A methionine sits on a helix at the heart of our site, with greasy neighbours around it and a beta strand alongside. It belongs to our target, the sulfurtransferase complex subunit TusD from Colwelliaceae. Every structure and outcome you will hear about is computed, and nobody has measured binding.

Here is the target: MSVYTLVVTTPPHQNNTATALEFAQATLAAGHTINGIFFYRDGVLNASKLTAMPSDELQAISAFVKLNEDHQVPLHLCITAGEKRGLTDDQQTMNIHSAFTVSGLGEMVELSTNADKVIQL

And here is the starting binder, a nanobody: QVQLQESGGGLVQPGGSLRLSCAASGDISRILVRGWYRQSPGKQRELVATIDNDGDTDHVYSVKGRFTISRENAKNAWYLQMNSLKPEDTGVYYCHALLIGFGISWGQGTQVTVSS

Here is the predicted structure of the unmutated complex.
Amino acid sequence: MSVYTLVVTTPPHQNNTATALEFAQATLAAGHTINGIFFYRDGVLNASKLTAMPSDELQAISAFVKLNEDHQVPLHLCITAGEKRGLTDDQQTMNIHSAFTVSGLGEMVELSTNADKVIQL
Amino acid sequence: QVQLQESGGGLVQPGGSLRLSCAASGDISRILVRGWYRQSPGKQRELVATIDNDGDTDHVYSVKGRFTISRENAKNAWYLQMNSLKPEDTGVYYCHALLIGFGISWGQGTQVTVSS
């Protein structure tokens, strides 16, 4: 049993995001824990309430939210990456799903300090 | 799989300045974030500052405006400029690197003492 920190750098429409979700689900199914998923660079787009994916495509945002709701996996959104992409304005979070917590780079480091593995997807 | 070596610690009076350096060798291609922790006597290590490959930084509130992290890509090195030092900044400062697929690597630590 290992503790994982996941770093997601790809947006909801990219294939690597589907891979990240599959990895997270498999990790939990194998009896490991995920102490947090840190959404970094373009990965912050997975937190946007304004994203509208066609119904026949991966609903990545809902899938990450389900990980949080069903497995208590914390979802951390990089504040700087969010600001650079128009999701946040300093402390304002109007465009981000409530399951996500706005965090700094320091939180990525602190999660990783408490993890056995750090995986970037 | 990286080795980290700190330098630049020492004794300084309150209000003074120091610059810490961290040199990295080994498999530096997997470094995601670089930074500094410190450990005051009788306390646990605390994060001081971080910098990523894009140059974005994060500093703990107690040092914000006084300490600045920076990096020098050509030398695989990063620095902590510490200004307006206070006695509560006394401690052992450790550089660290977060590596994809591994976790945190630590340096050996360098003593910083701020005393009258």

Numbering runs sequentially along each chain, with no antibody scheme. That methionine is the target's M108, and the nanobody covers it with L32 and V33 from CDR1. CDR2 brings aspartates to the target's Y40, R41 and K84, while CDR3 lies between the helix and the strand carrying the target's V118. Each candidate edits the binder and is compared with the best so far, our working design.

We begin with L98V in CDR3, where the leucine rests against the target's M108, S112 and V118. This variant is predicted to bind more tightly than the starting design, and becomes the working design. Valine keeps S112 and V118 and trades M108 for V109, while the binder's L47 and T50 gain contacts with the target's V109 and L105. A shorter side chain probably lets the surfaces settle together.

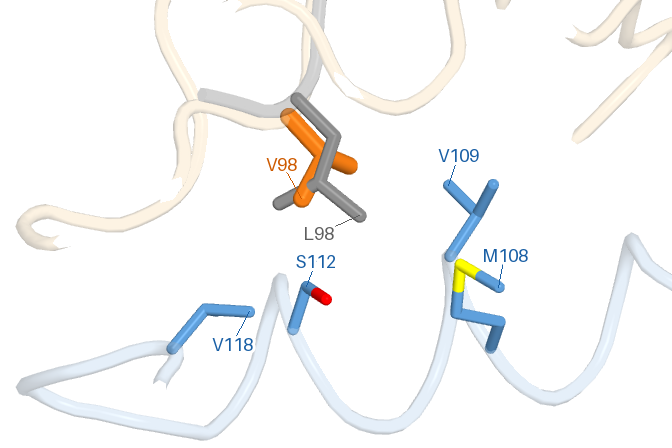
L98V beside the target's M108, V109, S112 and V118, with the old side chain gray, the new one orange and target residues blue. These views use one predicted model apiece and draw its polar contacts as dashes; the text goes by what most predictions agree on, which may be fewer bonds.

Next come V98E, I100V and I104L, all in CDR3. V98 meets the target's V109, S112 and V118, I100 lies against its Q120, and I104 grazes the helix. Predicted binding drops sharply. The model cannot place this binder reliably, so there are no contacts to read. Burying a charge among the target's valines is my suspect, though the edits come together.

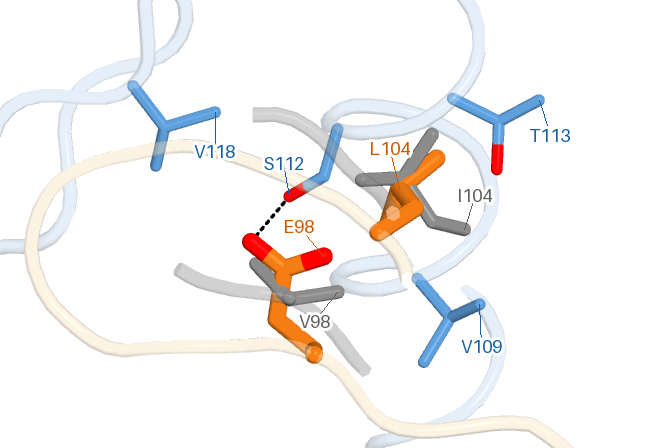
V98E and I104L with the target's V109, S112, T113 and V118.

Now take D56K with G103W. In CDR2, D56 touches the target's T80 and forms a salt bridge with its K84; in CDR3, G103 only brushes its V118. The predicted outcome is a large loss, again without a trustworthy placement. Lysine facing lysine could repel, and tryptophan could crowd the spot glycine occupied.

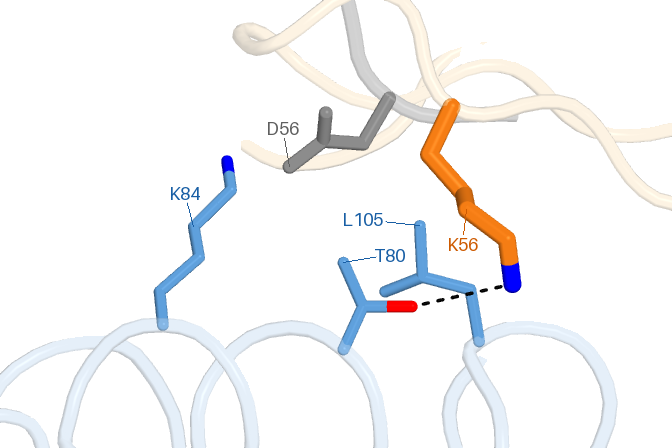
D56K with the target's T80, K84 and L105.

Our next candidate combines V33A, F102Y and I104V. V33 leans on the target's M108, F102 makes a backbone hydrogen bond with its V118, and I104 skims its V109, S112 and T113. With these edits the modelled interaction is reinforced, and all three are carried forward. A33 touches the helix only lightly, Y102 keeps the backbone bond, and V104 sits against S112 and T113. The binder's Y37 also gains contact with the target's E110 and T113. Trimming side chains may allow a closer approach, but no single edit can take the credit.

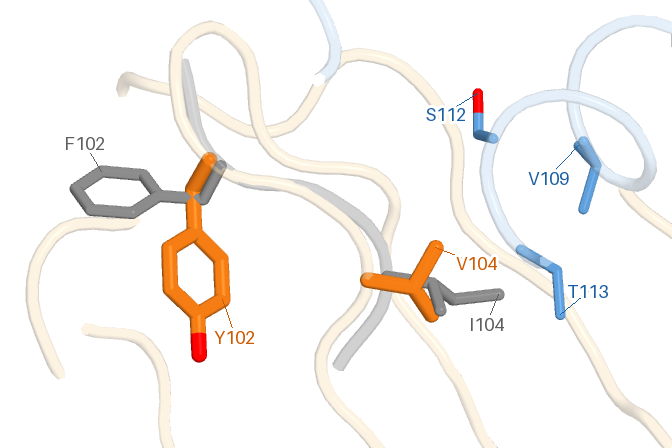
F102Y and I104V with the target's V109, S112 and T113.

Consider V98L with V104I, restoring the original residues where valines meet the target's V109, S112, T113 and V118. Swapped into the working design, they impair predicted binding. L98 trades V109 for M108, I104 keeps the same partners, and the binder's Y37 loses those added contacts. The extra bulk seems to hold the binder off the helix.

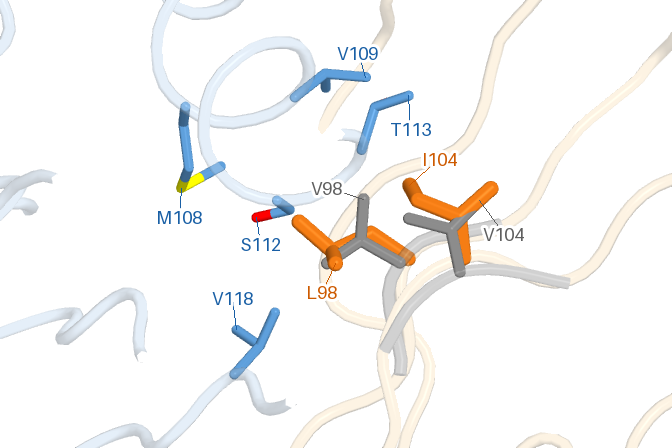
V98L and V104I with the target's M108, V109, S112, T113 and V118.

Over in CDR2 we have D52F. The aspartate hydrogen-bonds to the target's Y40 and nestles against that ring and L105. The binder bearing this edit is expected to stick less well than the working design. Phenylalanine reaches further, to M108 and V109, but cannot make the hydrogen bond. The binder's D54 picks up a bond to Y40, while its L32 loses the target's V7 and Y40. The ring probably disturbs its neighbours more than it helps.

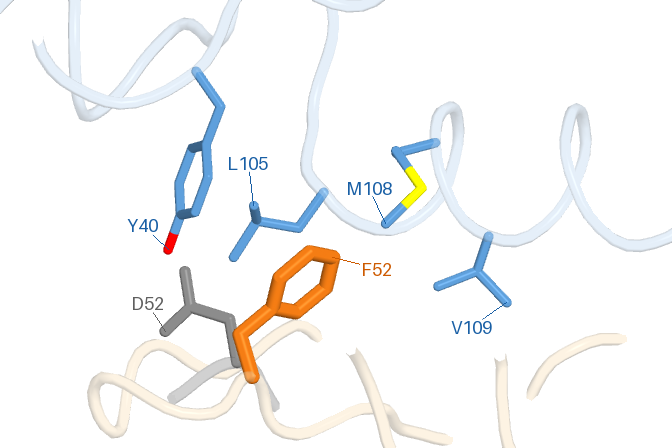
D52F with the target's Y40, L105, M108 and V109.

Then there is L32F in CDR1, where leucine fits among the target's V7, Y40 and M108. This variant is predicted to bind less tightly. Phenylalanine keeps all those partners and adds Q120, so the contacts alone don't explain the result. A rigid ring may simply fit this hollow less comfortably.

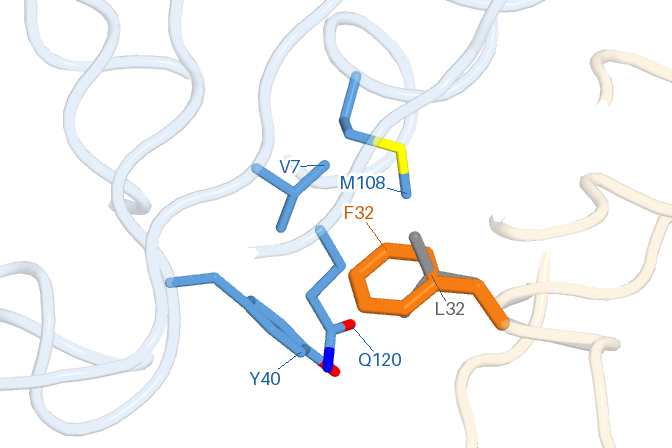
L32F with the target's V7, Y40, M108 and Q120.

Staying there, we pair L32M with L99V, a CDR3 position that just grazes the target's V118. Predicted binding stays about level, and the working design stands. Methionine holds leucine's partners and V99 remains marginal, although the binder's Y102 loses its backbone bond to V118. Position 32 appears to tolerate a flexible chain of roughly leucine's size.

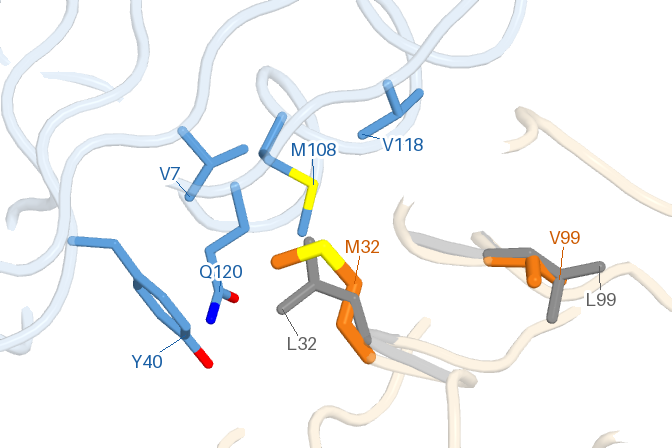
L32M and L99V with the target's V7, Y40, M108, V118 and Q120.

Now we combine V98L, L99V and V104I. The two valines lie along the target's helix, with V98 also reaching its V118, which L99 brushes. The computed outcome is a loss. L98 again shifts from V109 to M108, while V99 and I104 find no new partners, and the binder's Y37, T50 and D58 each give up contact with the target. This echoes the earlier pair, pointing again to bulk at 98 and 104.

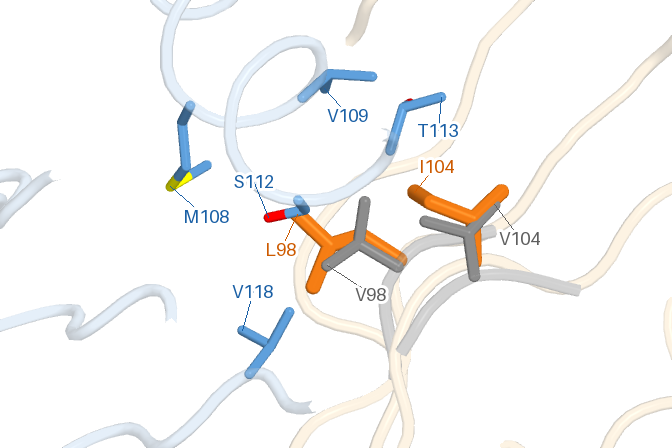
V98L and V104I with the target's M108, V109, S112, T113 and V118.

Another candidate joins A33I to V98L and L99V. A33 lightly touches the target's M108 and V109, V98 meets its V109, S112 and V118, and L99 skims that last valine. The modelled interaction is severely undermined. I33 presses against L105, M108 and V109, L98 moves toward M108, and the binder's Y37 loses its hydrogen bond to the target's T113. Enlarging both 33 and 98 plausibly wedges the surfaces apart.

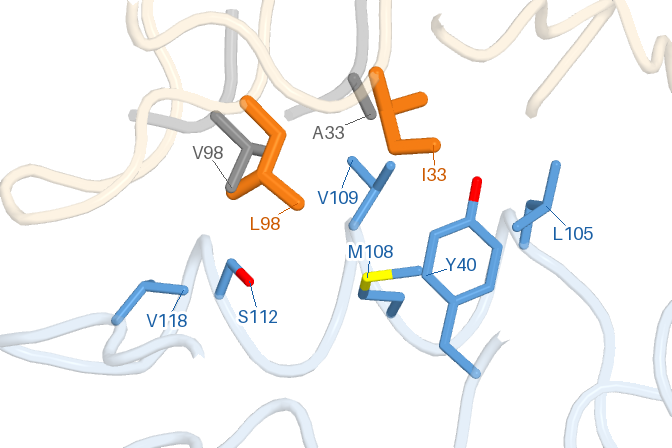
V98L and A33I with the target's L105, M108, V109, S112 and V118.

We turn to T50Y with G103S. In CDR2, T50 contacts the target's L105 and V109, while G103 brushes its V118. Together the edits boost predicted binding, and both join the working design. Y50 meets the same hydrophobic pair, S103 reaches the target's D116, and the binder's H96 gains a hydrogen bond to the target's T113, though L32 and Y37 shed some contacts. The ring may cover that greasy patch better, but we cannot separate its share from the serine's.

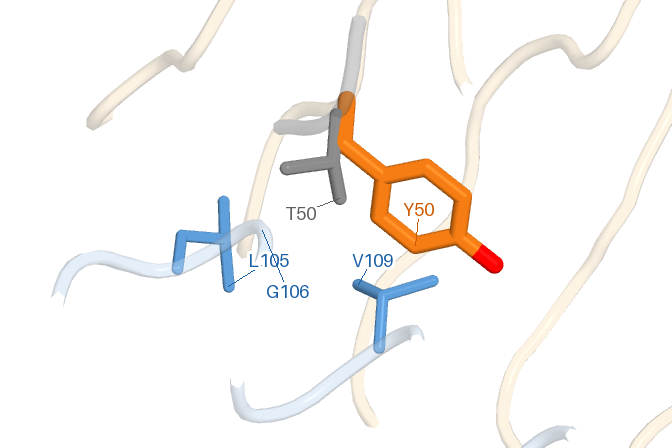
T50Y with the target's L105, G106 and V109.

Next is Y102P, at a residue whose backbone hydrogen-bonds to the target's V118. This binder is expected to stick far less well than the working design. Proline merely grazes the target's D116, the backbone bond disappears, and the binder's V98 and H96 lose the target's V118 and T113, respectively. Proline has no amide hydrogen and constrains the backbone, so it likely bends CDR3 away from the strand.

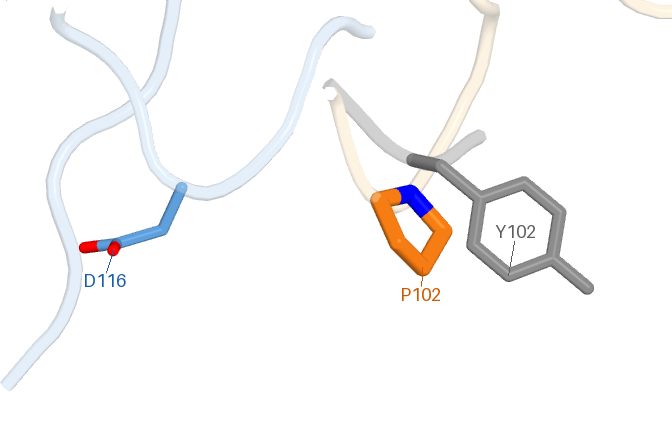
Y102P with the target's D116.

Take D56Y with S103F. D56 forms its salt bridge with the target's K84, and S103 sits against its D116. This variant is predicted to bind much less tightly. Y56 touches T80 and hydrogen-bonds to K84, but the charge pairing is gone. F103 hardly reaches D116, and the binder's V98 and Y102 both lose V118. Either the missing charge or the bulk in CDR3 could be responsible.

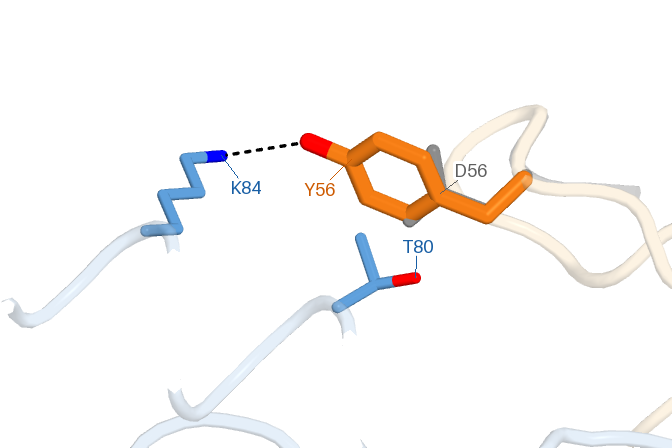
D56Y with the target's T80 and K84.

Now come Y50F, H96Y and V98T. Y50 covers the target's L105 and V109, H96 hydrogen-bonds to its T113, and V98 now touches its M108, V109, S112 and V118. Predicted binding falls steeply, and no dependable arrangement emerges. Threonine brings a hydroxyl into a largely greasy spot and tyrosine may be too large at 96, but the cause remains open.

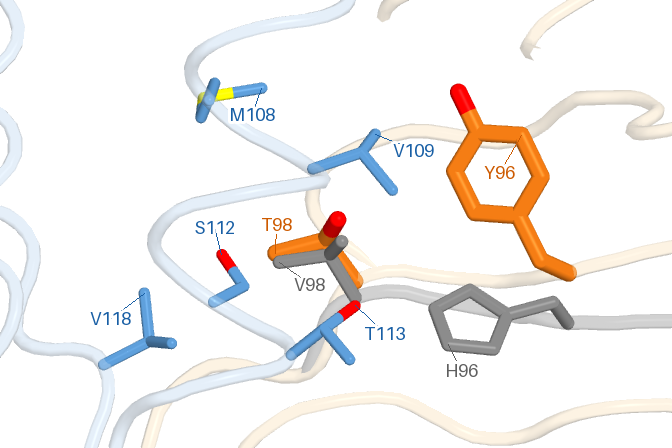
V98T and H96Y with the target's M108, V109, S112, T113 and V118.

Here we have D54E, D56E and S103D. The aspartates form salt bridges with the target's R41 and K84, and S103 adjoins its D116. The computed outcome is a large loss. Both glutamates keep their bridges, but D103 finds no stable partner, and the binder's L32, H96 and V98 lose contacts. Repulsion from D116 is a reasonable guess, although the longer acids may also shift the binder.

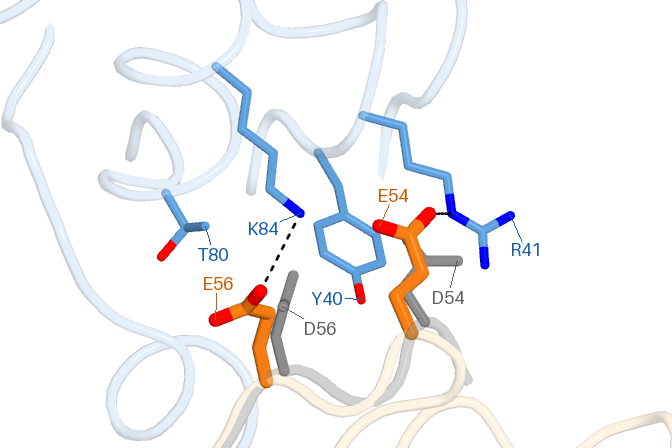
D54E and D56E with the target's Y40, R41, T80 and K84.

Consider D52W, N53S and D58H in CDR2. D52 hydrogen-bonds to the target's Y40, N53 skims its Y40 and R41, and D58 bonds to the backbone of its G106. The modelled interaction is badly undermined. Tryptophan spreads across F38, Y40, L105 and M108, S53 stays peripheral, and H58 rests against L105 and G106. Both aspartates' hydrogen bonds are gone, and the added bulk apparently does not make up for them.

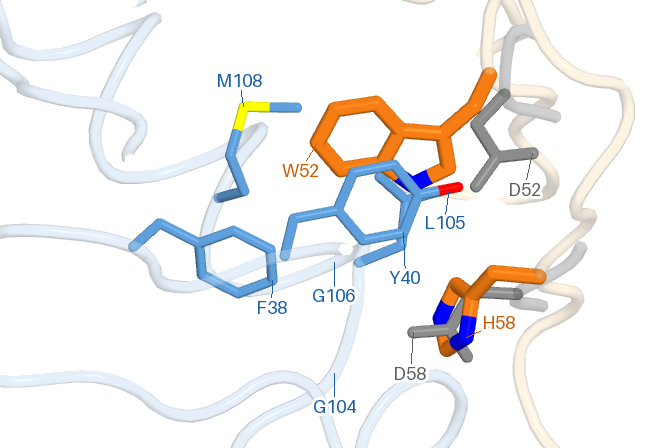
D52W and D58H with the target's F38, Y40, L105, G106 and M108.

That leaves the candidate that introduced T50Y and G103S as our best overall. It also carries V33A, L98V, F102Y and I104V, and is predicted to bind far better than the start, with a confidently modelled interface.

Its sequence is: QVQLQESGGGLVQPGGSLRLSCAASGDISRILARGWYRQSPGKQRELVAYIDNDGDTDHVYSVKGRFTISRENAKNAWYLQMNSLKPEDTGVYYCHAVLIGYSVSWGQGTQVTVSS

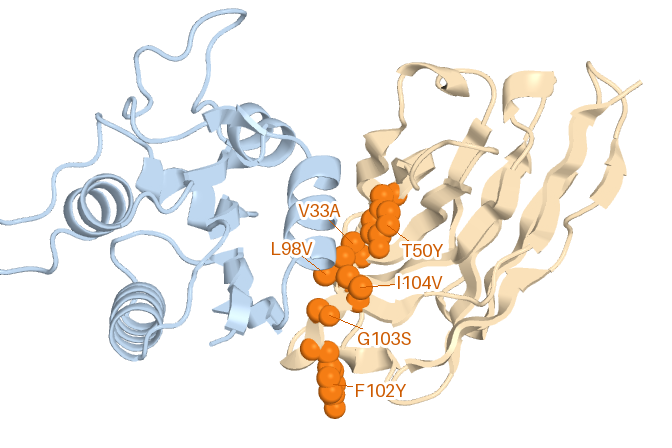
The whole final complex, with the target pale blue, the binder pale orange and side chains that differ from the start as orange spheres.

So what does this target want? Along its helix, the predictions favor compact hydrophobic side chains, most clearly valine at binder position 98, with alanine at 33 and valine at 104 supported only in combination. They favor leucine or methionine at 32 beside the target's M108, and tyrosine at 50 over its L105 and V109, paired with a small, neutral serine at 103.

Around that core, the favored design keeps aspartates at 52, 54, 56 and 58, facing the target's Y40, R41, K84 and G106 backbone. Its Y37 and H96 hydrogen-bond to the target's T113, and the backbone of G101 and Y102 pairs with the target's V118.

The predictions argue against aromatic rings at 32 and 52, extra length at 98, and proline at 102. Less certainly, because those edits came in groups, they discourage polar residues at 98, bulk or negative charge at 103, and losing the acid at 56. On this surface, touching more of the target seems to matter less than fitting it closely.